Reading a nanobody interface with Cgi121

The starting design is a 116-residue nanobody that sits against Cgi121, a KEOPS complex subunit from an unclassified euryarchaeote, using all three complementarity-determining regions (CDRs) and some framework. Nothing here is measured: every structure and outcome is a computed prediction.

Target: MEDQAAVKSHHIKAWRISIRKGEARRVMSEVVAKAAEDGAQVLVLRSDMVFGLDHLRAAYCHARDAIEGGRGASNSISMETLLYASGERQLGAAIKKMTVDDSTQEMVVAWLGESGLEPALGWTALSDSDPGPDVESLKKFGISEQELRTVAPGREAELILEKVAAVDVLKK

Starting design: EVQLVESGGGQVETGGSLRLSCQASGSVSEIFEMAWFRQRPGKEREFVATIALELGIPTYGSSVKGRFTISRDNAKSTVYLQMNSLKPEDTAVYYCYAKTDDSESWGQGTQVTVSS

Co-folded model of the target and the binder:
Amino acid sequence: MEDQAAVKSHHIKAWRISIRKGEARRVMSEVVAKAAEDGAQVLVLRSDMVFGLDHLRAAYCHARDAIEGGRGASNSISMETLLYASGERQLGAAIKKMTVDDSTQEMVVAWLGESGLEPALGWTALSDSDPGPDVESLKKFGISEQELRTVAPGREAELILEKVAAVDVLKK
Amino acid sequence: EVQLVESGGGQVETGGSLRLSCQASGSVSEIFEMAWFRQRPGKEREFVATIALELGIPTYGSSVKGRFTISRDNAKSTVYLQMNSLKPEDTAVYYCYAKTDDSESWGQGTQVTVSS
Repeated sequence: MEDQAAVKSHHIKAWRISIRKGEARRVMSEVVAKAAEDGAQVLVLRSDMVFGLDHLRAAYCHARDAIEGGRGASNSISMETLLYASGERQLGAAIKKMTVDDSTQEMVVAWLGESGLEPALGWTALSDSDPGPDVESLKKFGISEQELRTVAPGREAELILEKVAAVDVLKK
Repeated sequence: EVQLVESGGGQVETGGSLRLSCQASGSVSEIFEMAWFRQRPGKEREFVATIALELGIPTYGSSVKGRFTISRDNAKSTVYLQMNSLKPEDTAVYYCYAKTDDSESWGQGTQVTVSS
């Protein structure tokens, strides 16, 4: 049976979820288990490290191409997408940067494909009309003050997409 | 450095089940992914299943999806491959694989033979 996610790379649905302190890992485990039951691929990320649906879409497209081309750092589309989304060159660093921990109070759940996951009450869908990223989150992601000065106001998200694309150069 | 030891291989009739285990030792805290590959007679080594150890996310090759299940222990040092509904074409040497940022490690392999 063919992998439906590889056919429809731009069908990413994602939600922001408020989490009580100390609960994020348990909620992540529940989401991952549900995805596994459905045969679907999922990412669970810190909310402050996700800069919109285009961030996730670009990461997924790069990851899919890398895996299909035999160049993936991981055999998992979810892990490879996490790598590109992080802008890091190594998976260990990417995991530390992007995944939830006990202090996490808001996270993003993304389905990588045409999964029919139904959000629970209180999940807020990410939208293409969402506001752009705030500067503090961009700096936490690793965008420098100098880099921020290279783009026009309102175009800061383009720096994230550049970091995603640069992962191919950095992966060695 | 990571060392891998597979067990659980053997002979089984078509339709049967087997469970493979792979125990990692050494620098196990640095492993982010463990996987199973197999080499069928006359074929190149092929991907079977992987699990992202910290995240718990499994991924399967298309030929085994729905029949095989990869899982891990709580210590994230042992992974299992539950193989159900086995077919003669599943006959292969099964290899455990572990990846860190700096290295890839392979087990010695364990033979699985599925008879008609």

Numbering runs sequentially along each chain, without an antibody scheme. The binder's CDR1 meets the target's loop at Ser74 and Asn75 and a helical patch of Met79, Leu91 and Ile95. CDR2 stretches from that patch to target Val32, Ala36 and the strand residue Gln41, while CDR3 reaches target Ala73 and Gln90 through Gly92. Each design alters the binder and is compared with the incumbent, the best design so far.

Binder Gly56 in CDR2 only grazes target Val32. Would p.Gly56Met be a gain or a loss for binding?

Prediction: A loss. Methionine merely brushes target Ser29 and Val32. It probably gives up glycine's backbone freedom for little packing in return.

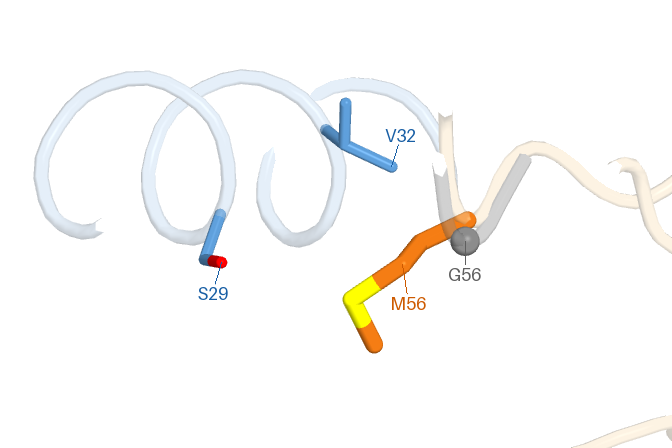
The p.Gly56Met change near target Ser29 and Val32, with the old side chain gray, the new one orange and target residues blue. These views use one predicted model apiece and draw its polar contacts as dashes; the text counts only contacts that most of the models share.

Binder Leu55 in CDR2 rests on target Met79, and Lys99 in CDR3 on target Ala73. Is binding preserved with p.Leu55Ile and p.Lys99Arg?

Prediction: No, it is reduced. Ile55 packs against target Ser78 and Met79, and Arg99 hydrogen-bonds to the Ala73 backbone. These contacts do not explain the decline, and neither change can be singled out.

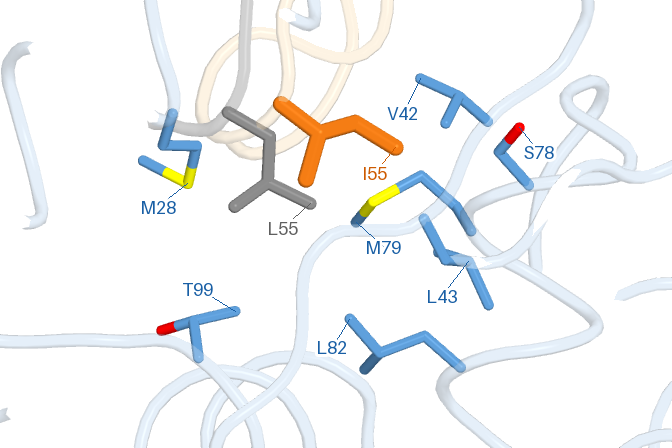
The p.Leu55Ile change among target residues including Ser78, Met79 and Leu82.

Binder Glu54 in CDR2 forms a salt bridge with target Arg25, while Asp102 in CDR3 skims target Gln90. Is it true that p.Glu54Ala with p.Asp102Ser would impair recognition?

Prediction: Not true; recognition stays about steady. Ala54 lies against target Ile95, and Ser102 has no lasting contact. The salt bridge appears dispensable, perhaps offset by nonpolar packing. The incumbent stays.

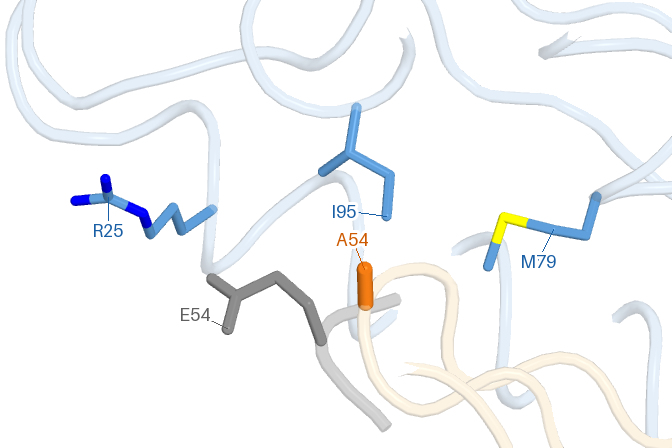
The p.Glu54Ala change with target Arg25, Met79 and Ile95.

Binder Thr59 in CDR2 hydrogen-bonds to target Gln41. If the incumbent acquires p.Thr59Arg, which way would binding move?

Prediction: Sharply downward, most likely. The variant yields no reliable bound arrangement. A long, charged side chain may not fit where threonine makes a short polar link.

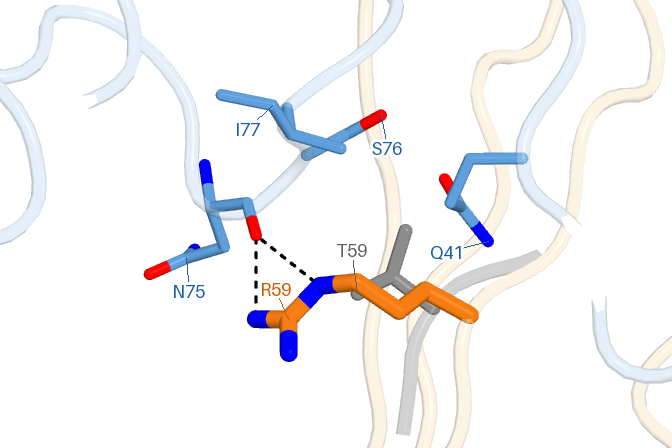
The p.Thr59Arg change near target Gln41, Ser76 and Ile77.

Binder Gly56 lightly touches target Val32, as Tyr97 in CDR3 does target Asn75. Would p.Gly56Tyr with p.Tyr97Phe be a gain or a loss?

Prediction: A large loss. Tyr56 leans on target Ser29, and Phe97 makes no steady contact. Binder Lys99 and Asp101 gain hydrogen bonds, but those from Glu33 to target Asn75 and Thr59 to target Gln41 disappear. Bulk at 56 is a suspect, given the methionine result, though it is not isolated here.

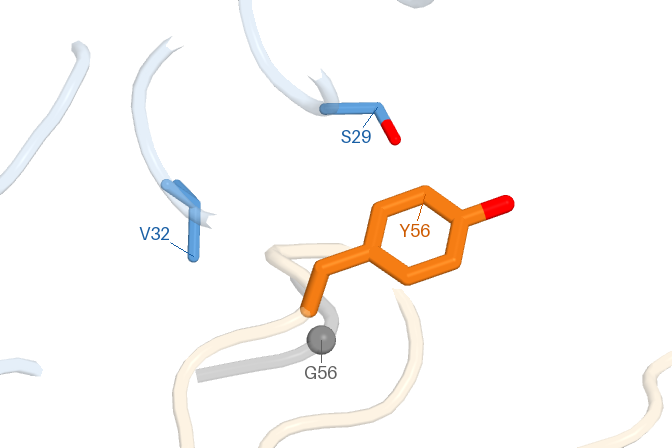
The p.Gly56Tyr change beside target Ser29 and Val32.

Binder Lys99 lies against Ala73 in the target's loop. Is binding preserved in the p.Lys99Asp variant?

Prediction: No, it is greatly reduced. The binder cannot be placed with confidence. A negative charge may be unwelcome near the loop's backbone oxygens and the binder's own Glu33.

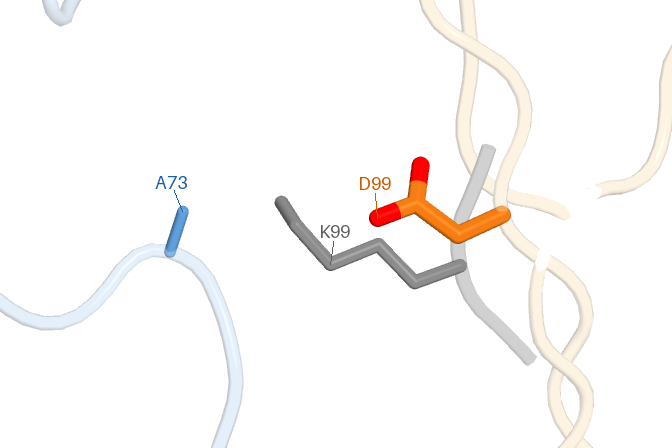
The p.Lys99Asp change next to target Ala73.

Binder Asp101 in CDR3 packs against target Gln90 and hydrogen-bonds to the backbone of Leu91 and Gly92. Is it true that p.Asp101Ser would impair recognition?

Prediction: True, recognition would be impaired. Serine only grazes target Gln90, and binder Glu54 loses its salt bridge. Backbone NH groups at the start of a helix suit a carboxylate, and serine probably cannot cap them as well.

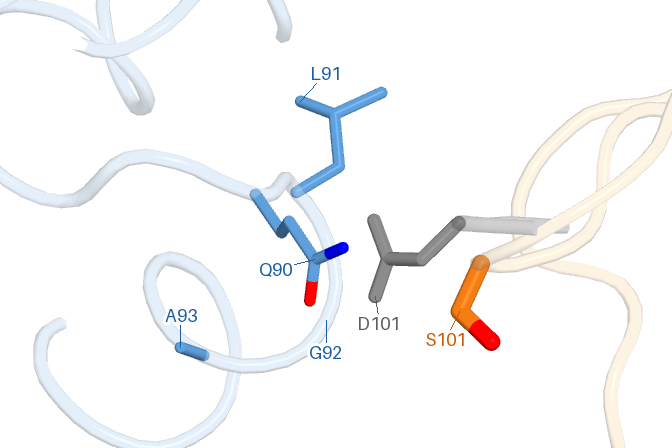
The p.Asp101Ser change with target Gln90 through Ala93.

In CDR1, binder Phe32 covers target Met79, Leu91 and Ile95, while Glu33 hydrogen-bonds to target Ser74 and Asn75, including the latter's backbone. With p.Phe32Ile and p.Glu33Lys, where would binding move?

Prediction: Far downward, most likely. No dependable complex emerges. Reversing the charge plausibly breaks the hold on the loop, but the isoleucine may contribute too.

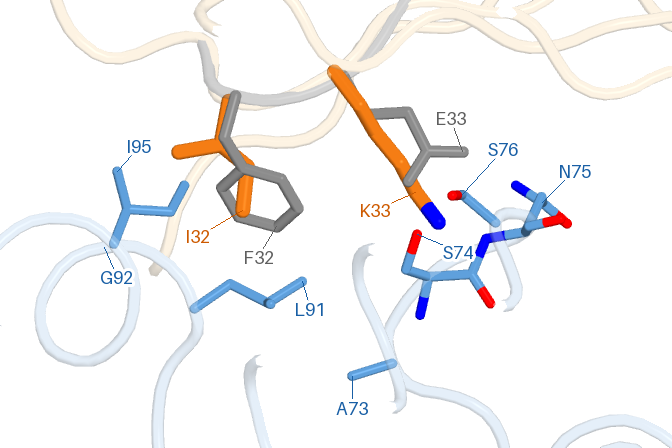
The p.Phe32Ile and p.Glu33Lys changes, overlaid on the incumbent's pose, near target Ser74, Asn75, Leu91 and Ile95.

Binder Glu33 both packs against target Ser74 and bonds to Ser74 and Asn75. Would p.Glu33Ser alone be a gain or a loss?

Prediction: A large loss. The binding position becomes uncertain. Serine is polar, but likely lacks the reach and paired oxygens needed to hold this loop.

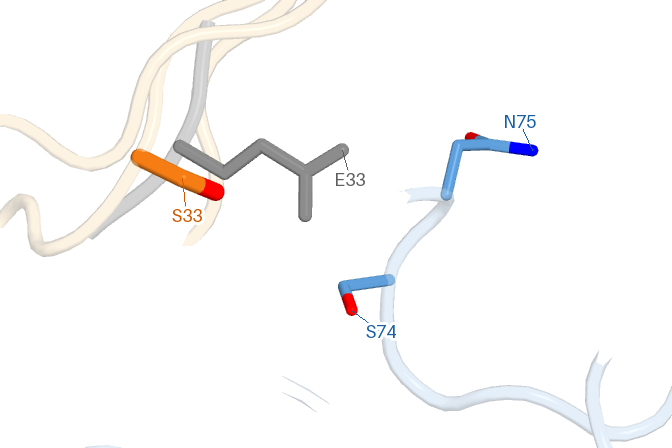
The p.Glu33Ser change beside target Ser74 and Asn75.

Binder Tyr97 makes only glancing contact with target Asn75. Is binding preserved in the p.Tyr97Ile variant?

Prediction: Preserved and improved. Ile97 has no steady target contact, but binder Phe37 in the framework now packs against Asn75, and Lys99 hydrogen-bonds to it, while Glu33 loses its bond to that side chain. Removing the ring may let Asn75 settle among these neighbors. This design becomes the incumbent.

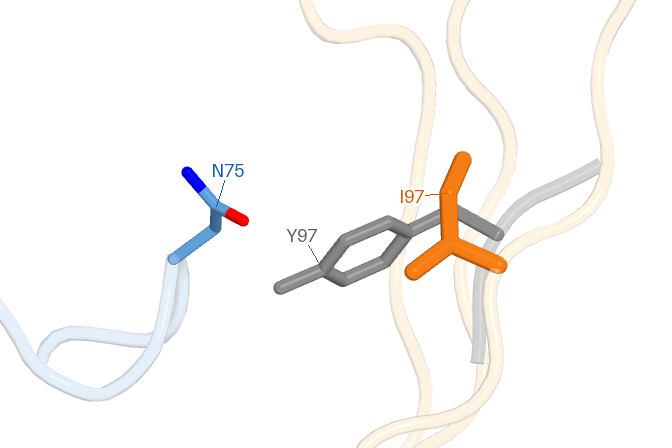
The p.Tyr97Ile change near target Asn75.

Binder Phe32 now rests on target Leu91 and Ile95, and Ile57 in CDR2 on target Val32 and Ser78. Is it true that p.Phe32Leu with p.Ile57Thr would impair recognition?

Prediction: Not true; recognition would improve. Leu32 meets target Leu91 and Gly92. Thr57 packs against target Val32, Ala35 and Ala36 and hydrogen-bonds to the backbone of Ala40 and Val42. Binder Leu55 pairs its backbone with target Val44, Thr59 trades target Gln41 for the Ile77 backbone, and Lys65 gains a salt bridge to target Glu114. A small polar residue may let CDR2 approach the strand, though the two changes cannot be separated. Both carry forward.

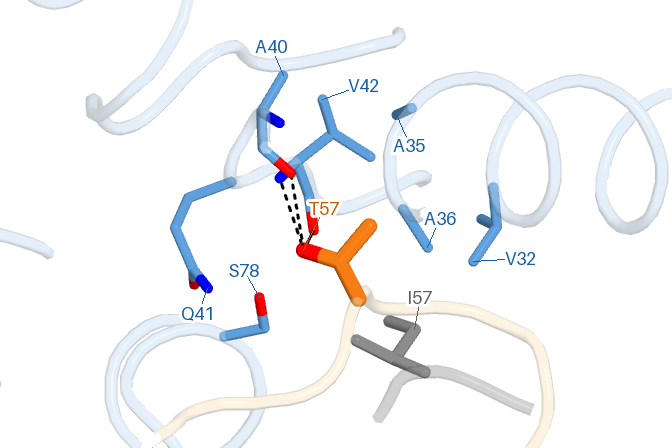
The p.Ile57Thr change among target Val32, Ala35, Ala36, Ala40 and Val42.

Binder Thr59 touches target Ser76 and bonds to the Ile77 backbone, while Asp101 still holds the target's Leu91 and Gly92 backbone. Which way would p.Thr59Gly with p.Asp101Leu move binding?

Prediction: Steeply downward, most likely. Gly59 skims target Gln41, Leu101 only packs against target Gln90, and binder Leu55 loses its pairing with target Val44. Neither new side chain can hydrogen-bond, which probably costs both polar anchors.

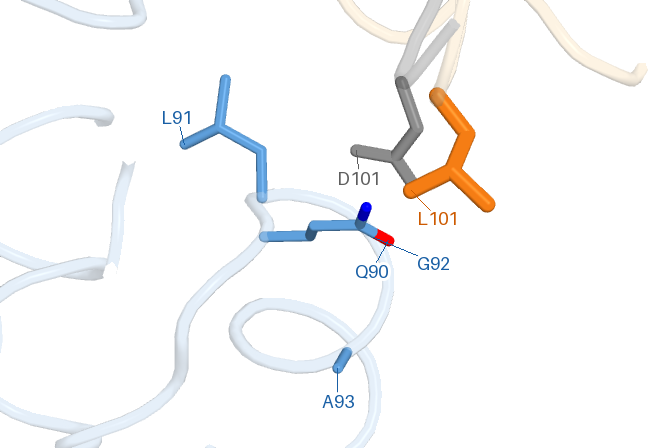
The p.Asp101Leu change with target Gln90 through Ala93.

Binder Glu54 now touches target Met28 and hydrogen-bonds to Ser29. Binder Leu55 contacts target Met28, Leu82 and Thr99 and pairs with Val44. Would p.Glu54Tyr with p.Leu55Ile be a gain or a loss?

Prediction: A large loss. Tyr54 rests on target Ile95, and Ile55 on target Met28, Leu43, Met79 and Leu82. The Val44 pairing and binder Lys65's salt bridge vanish. A bulky ring or branching close to the backbone may displace CDR2; both designs with Ile55 fall behind, but neither isolates it.

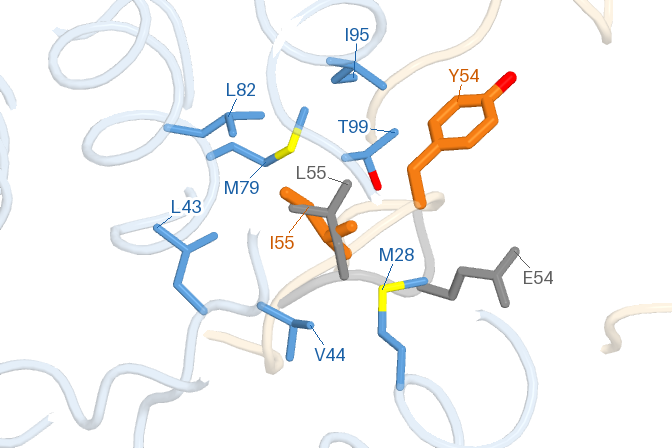
The p.Glu54Tyr and p.Leu55Ile changes among target Met28, Val44, Met79, Leu82 and Ile95.

Binder Glu33 bonds to target Ser74 and the Asn75 backbone, and Thr59 to the target's Ile77 backbone. Is binding preserved with p.Glu33Lys and p.Thr59Arg?

Prediction: No, it is severely reduced. No trustworthy placement is found. Both sites probably reject long, positive side chains, consistent with the earlier designs carrying these changes.

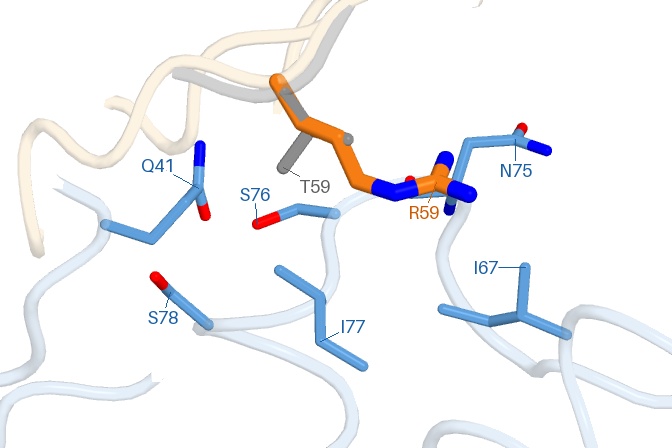
The p.Thr59Arg change, overlaid on the incumbent's pose, near target Gln41, Ser76 and Ile77.

In CDR2, binder Ala52 touches target Met79, while Thr57 sits against the target's Val32 helix and bonds to the Ala40 and Val42 backbone. Is it true that p.Ala52Asn with p.Thr57Leu would impair recognition?

Prediction: True, recognition would suffer. Asn52 still touches target Met79, and Leu57 packs against target Val32, Gln41 and Val42 without threonine's hydrogen bonds. Binder Glu54 and Thr59 return to their starting partners, and the links to target Val44 and Glu114 go. Losing the hydroxyl may matter, as may a polar group beside methionine.

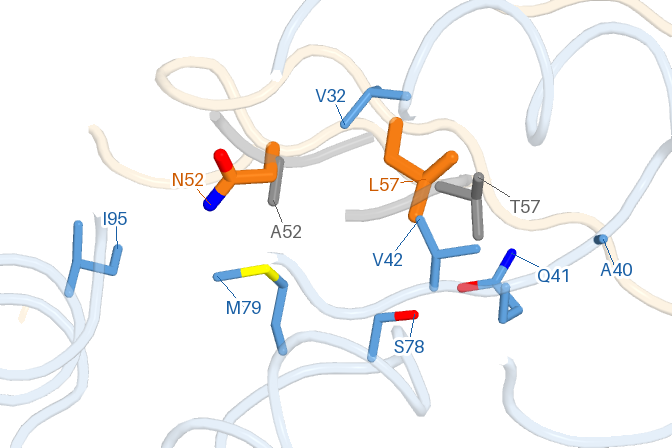
The p.Ala52Asn and p.Thr57Leu changes near target Val32, Gln41, Val42 and Met79.

Binder Glu30 in CDR1 has no steady target contact, and Pro58 in CDR2 bonds through its backbone to target Gln41. With p.Glu30Asp and p.Pro58Thr, where would binding move?

Prediction: Upward, most likely. Asp30 also makes no lasting contact, and Thr58 keeps the backbone bond. Binder Glu54 gains packing on target Ile95, and Leu55 and Thr57 on target Ser78, while contacts with target Ala35, Ala36 and Val44 are lost. Removing proline's constraint may let CDR2 resettle, but the contacts do not clearly explain the gain. Both changes join the incumbent.

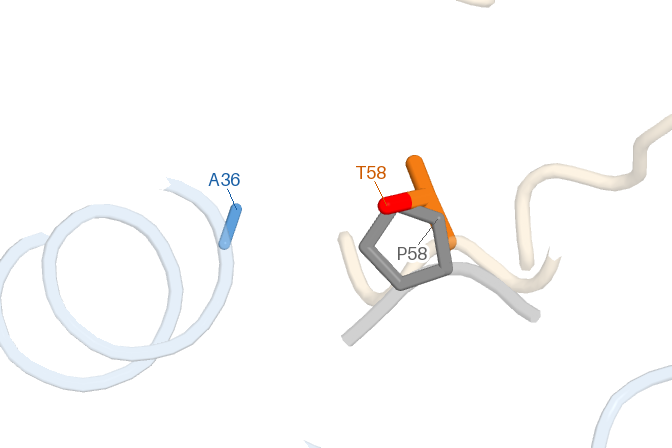
The p.Pro58Thr change near target Ala36.

Binder Glu33 retains its bonds to target Ser74 and the Asn75 backbone. Would p.Glu33Asp be a gain or a loss?

Prediction: A large loss. No convincing complex forms. Aspartate keeps the charge but is one carbon shorter, so reach appears essential here.

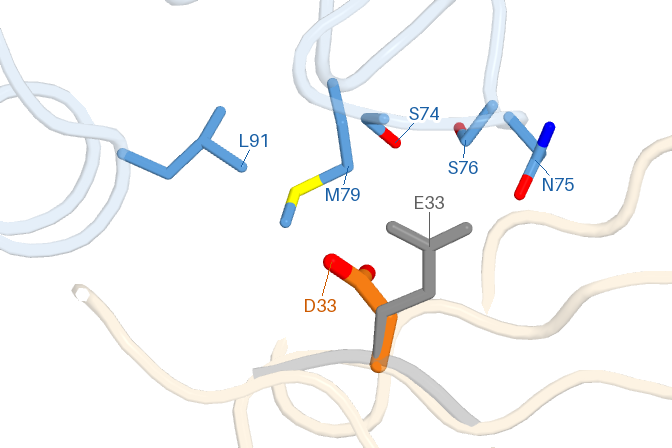
The p.Glu33Asp change, overlaid on the incumbent's pose, near target Ser74, Asn75 and Ser76.

Binder Lys99 hydrogen-bonds to target Asn75 and the Ala73 backbone. Is binding preserved in the p.Lys99Ile variant?

Prediction: Yes, essentially preserved. Ile99 only brushes those residues, while binder Glu33 regains its bond to the Asn75 side chain and packs against it, perhaps compensating. Positive charge seems optional here, although aspartate fared badly. The incumbent stays.

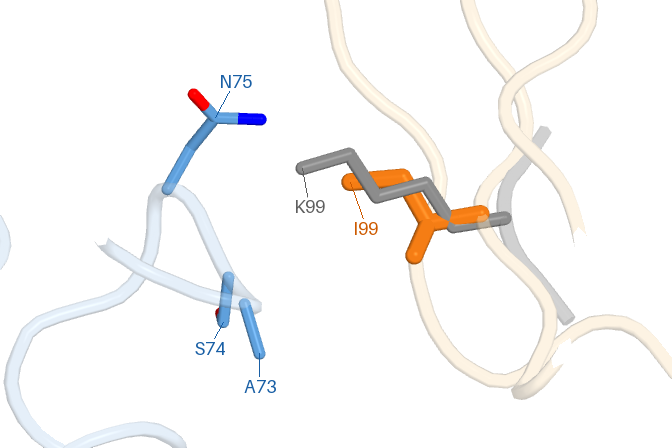
The p.Lys99Ile change beside target Ala73, Ser74 and Asn75.

The best design overall carries p.Glu30Asp, p.Phe32Leu, p.Ile57Thr, p.Pro58Thr and p.Tyr97Ile. It is predicted to bind far better than the start, with a confidently modelled interface.

Final design: EVQLVESGGGQVETGGSLRLSCQASGSVSDILEMAWFRQRPGKEREFVATIALELGTTTYGSSVKGRFTISRDNAKSTVYLQMNSLKPEDTAVYYCIAKTDDSESWGQGTQVTVSS

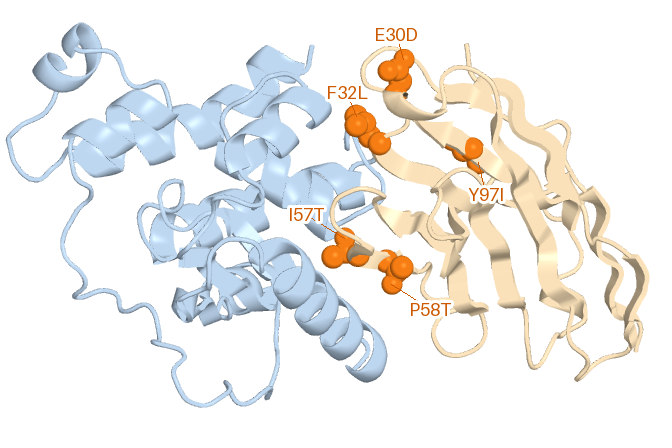
The final complex, with the target pale blue, the binder pale orange and side chains that differ from the start as orange spheres.

The predictions favor a binder that grips the target's Ser74 and Asn75 loop with a full-length glutamate at 33, supported by Phe37, Phe47 and Thr50 and by isoleucine rather than tyrosine at 97. They also favor aspartate at 101 against the target's Leu91 and Gly92 backbone, and threonine at 59 for target Gln41.

Around those anchors, the preferred design has leucine at 32 on target Leu91, Ala52 and Leu55 on target Met79, and threonines at 57 and 58 by target Val32 and Gln41, though these positions were changed only in pairs. Position 54 appears to tolerate alanine, and 99 accepts lysine or isoleucine. The predictions argue against shortening Glu33 or reversing its charge, bulk at 56, arginine at 59, aspartate at 99, and giving up the carboxylate at 101.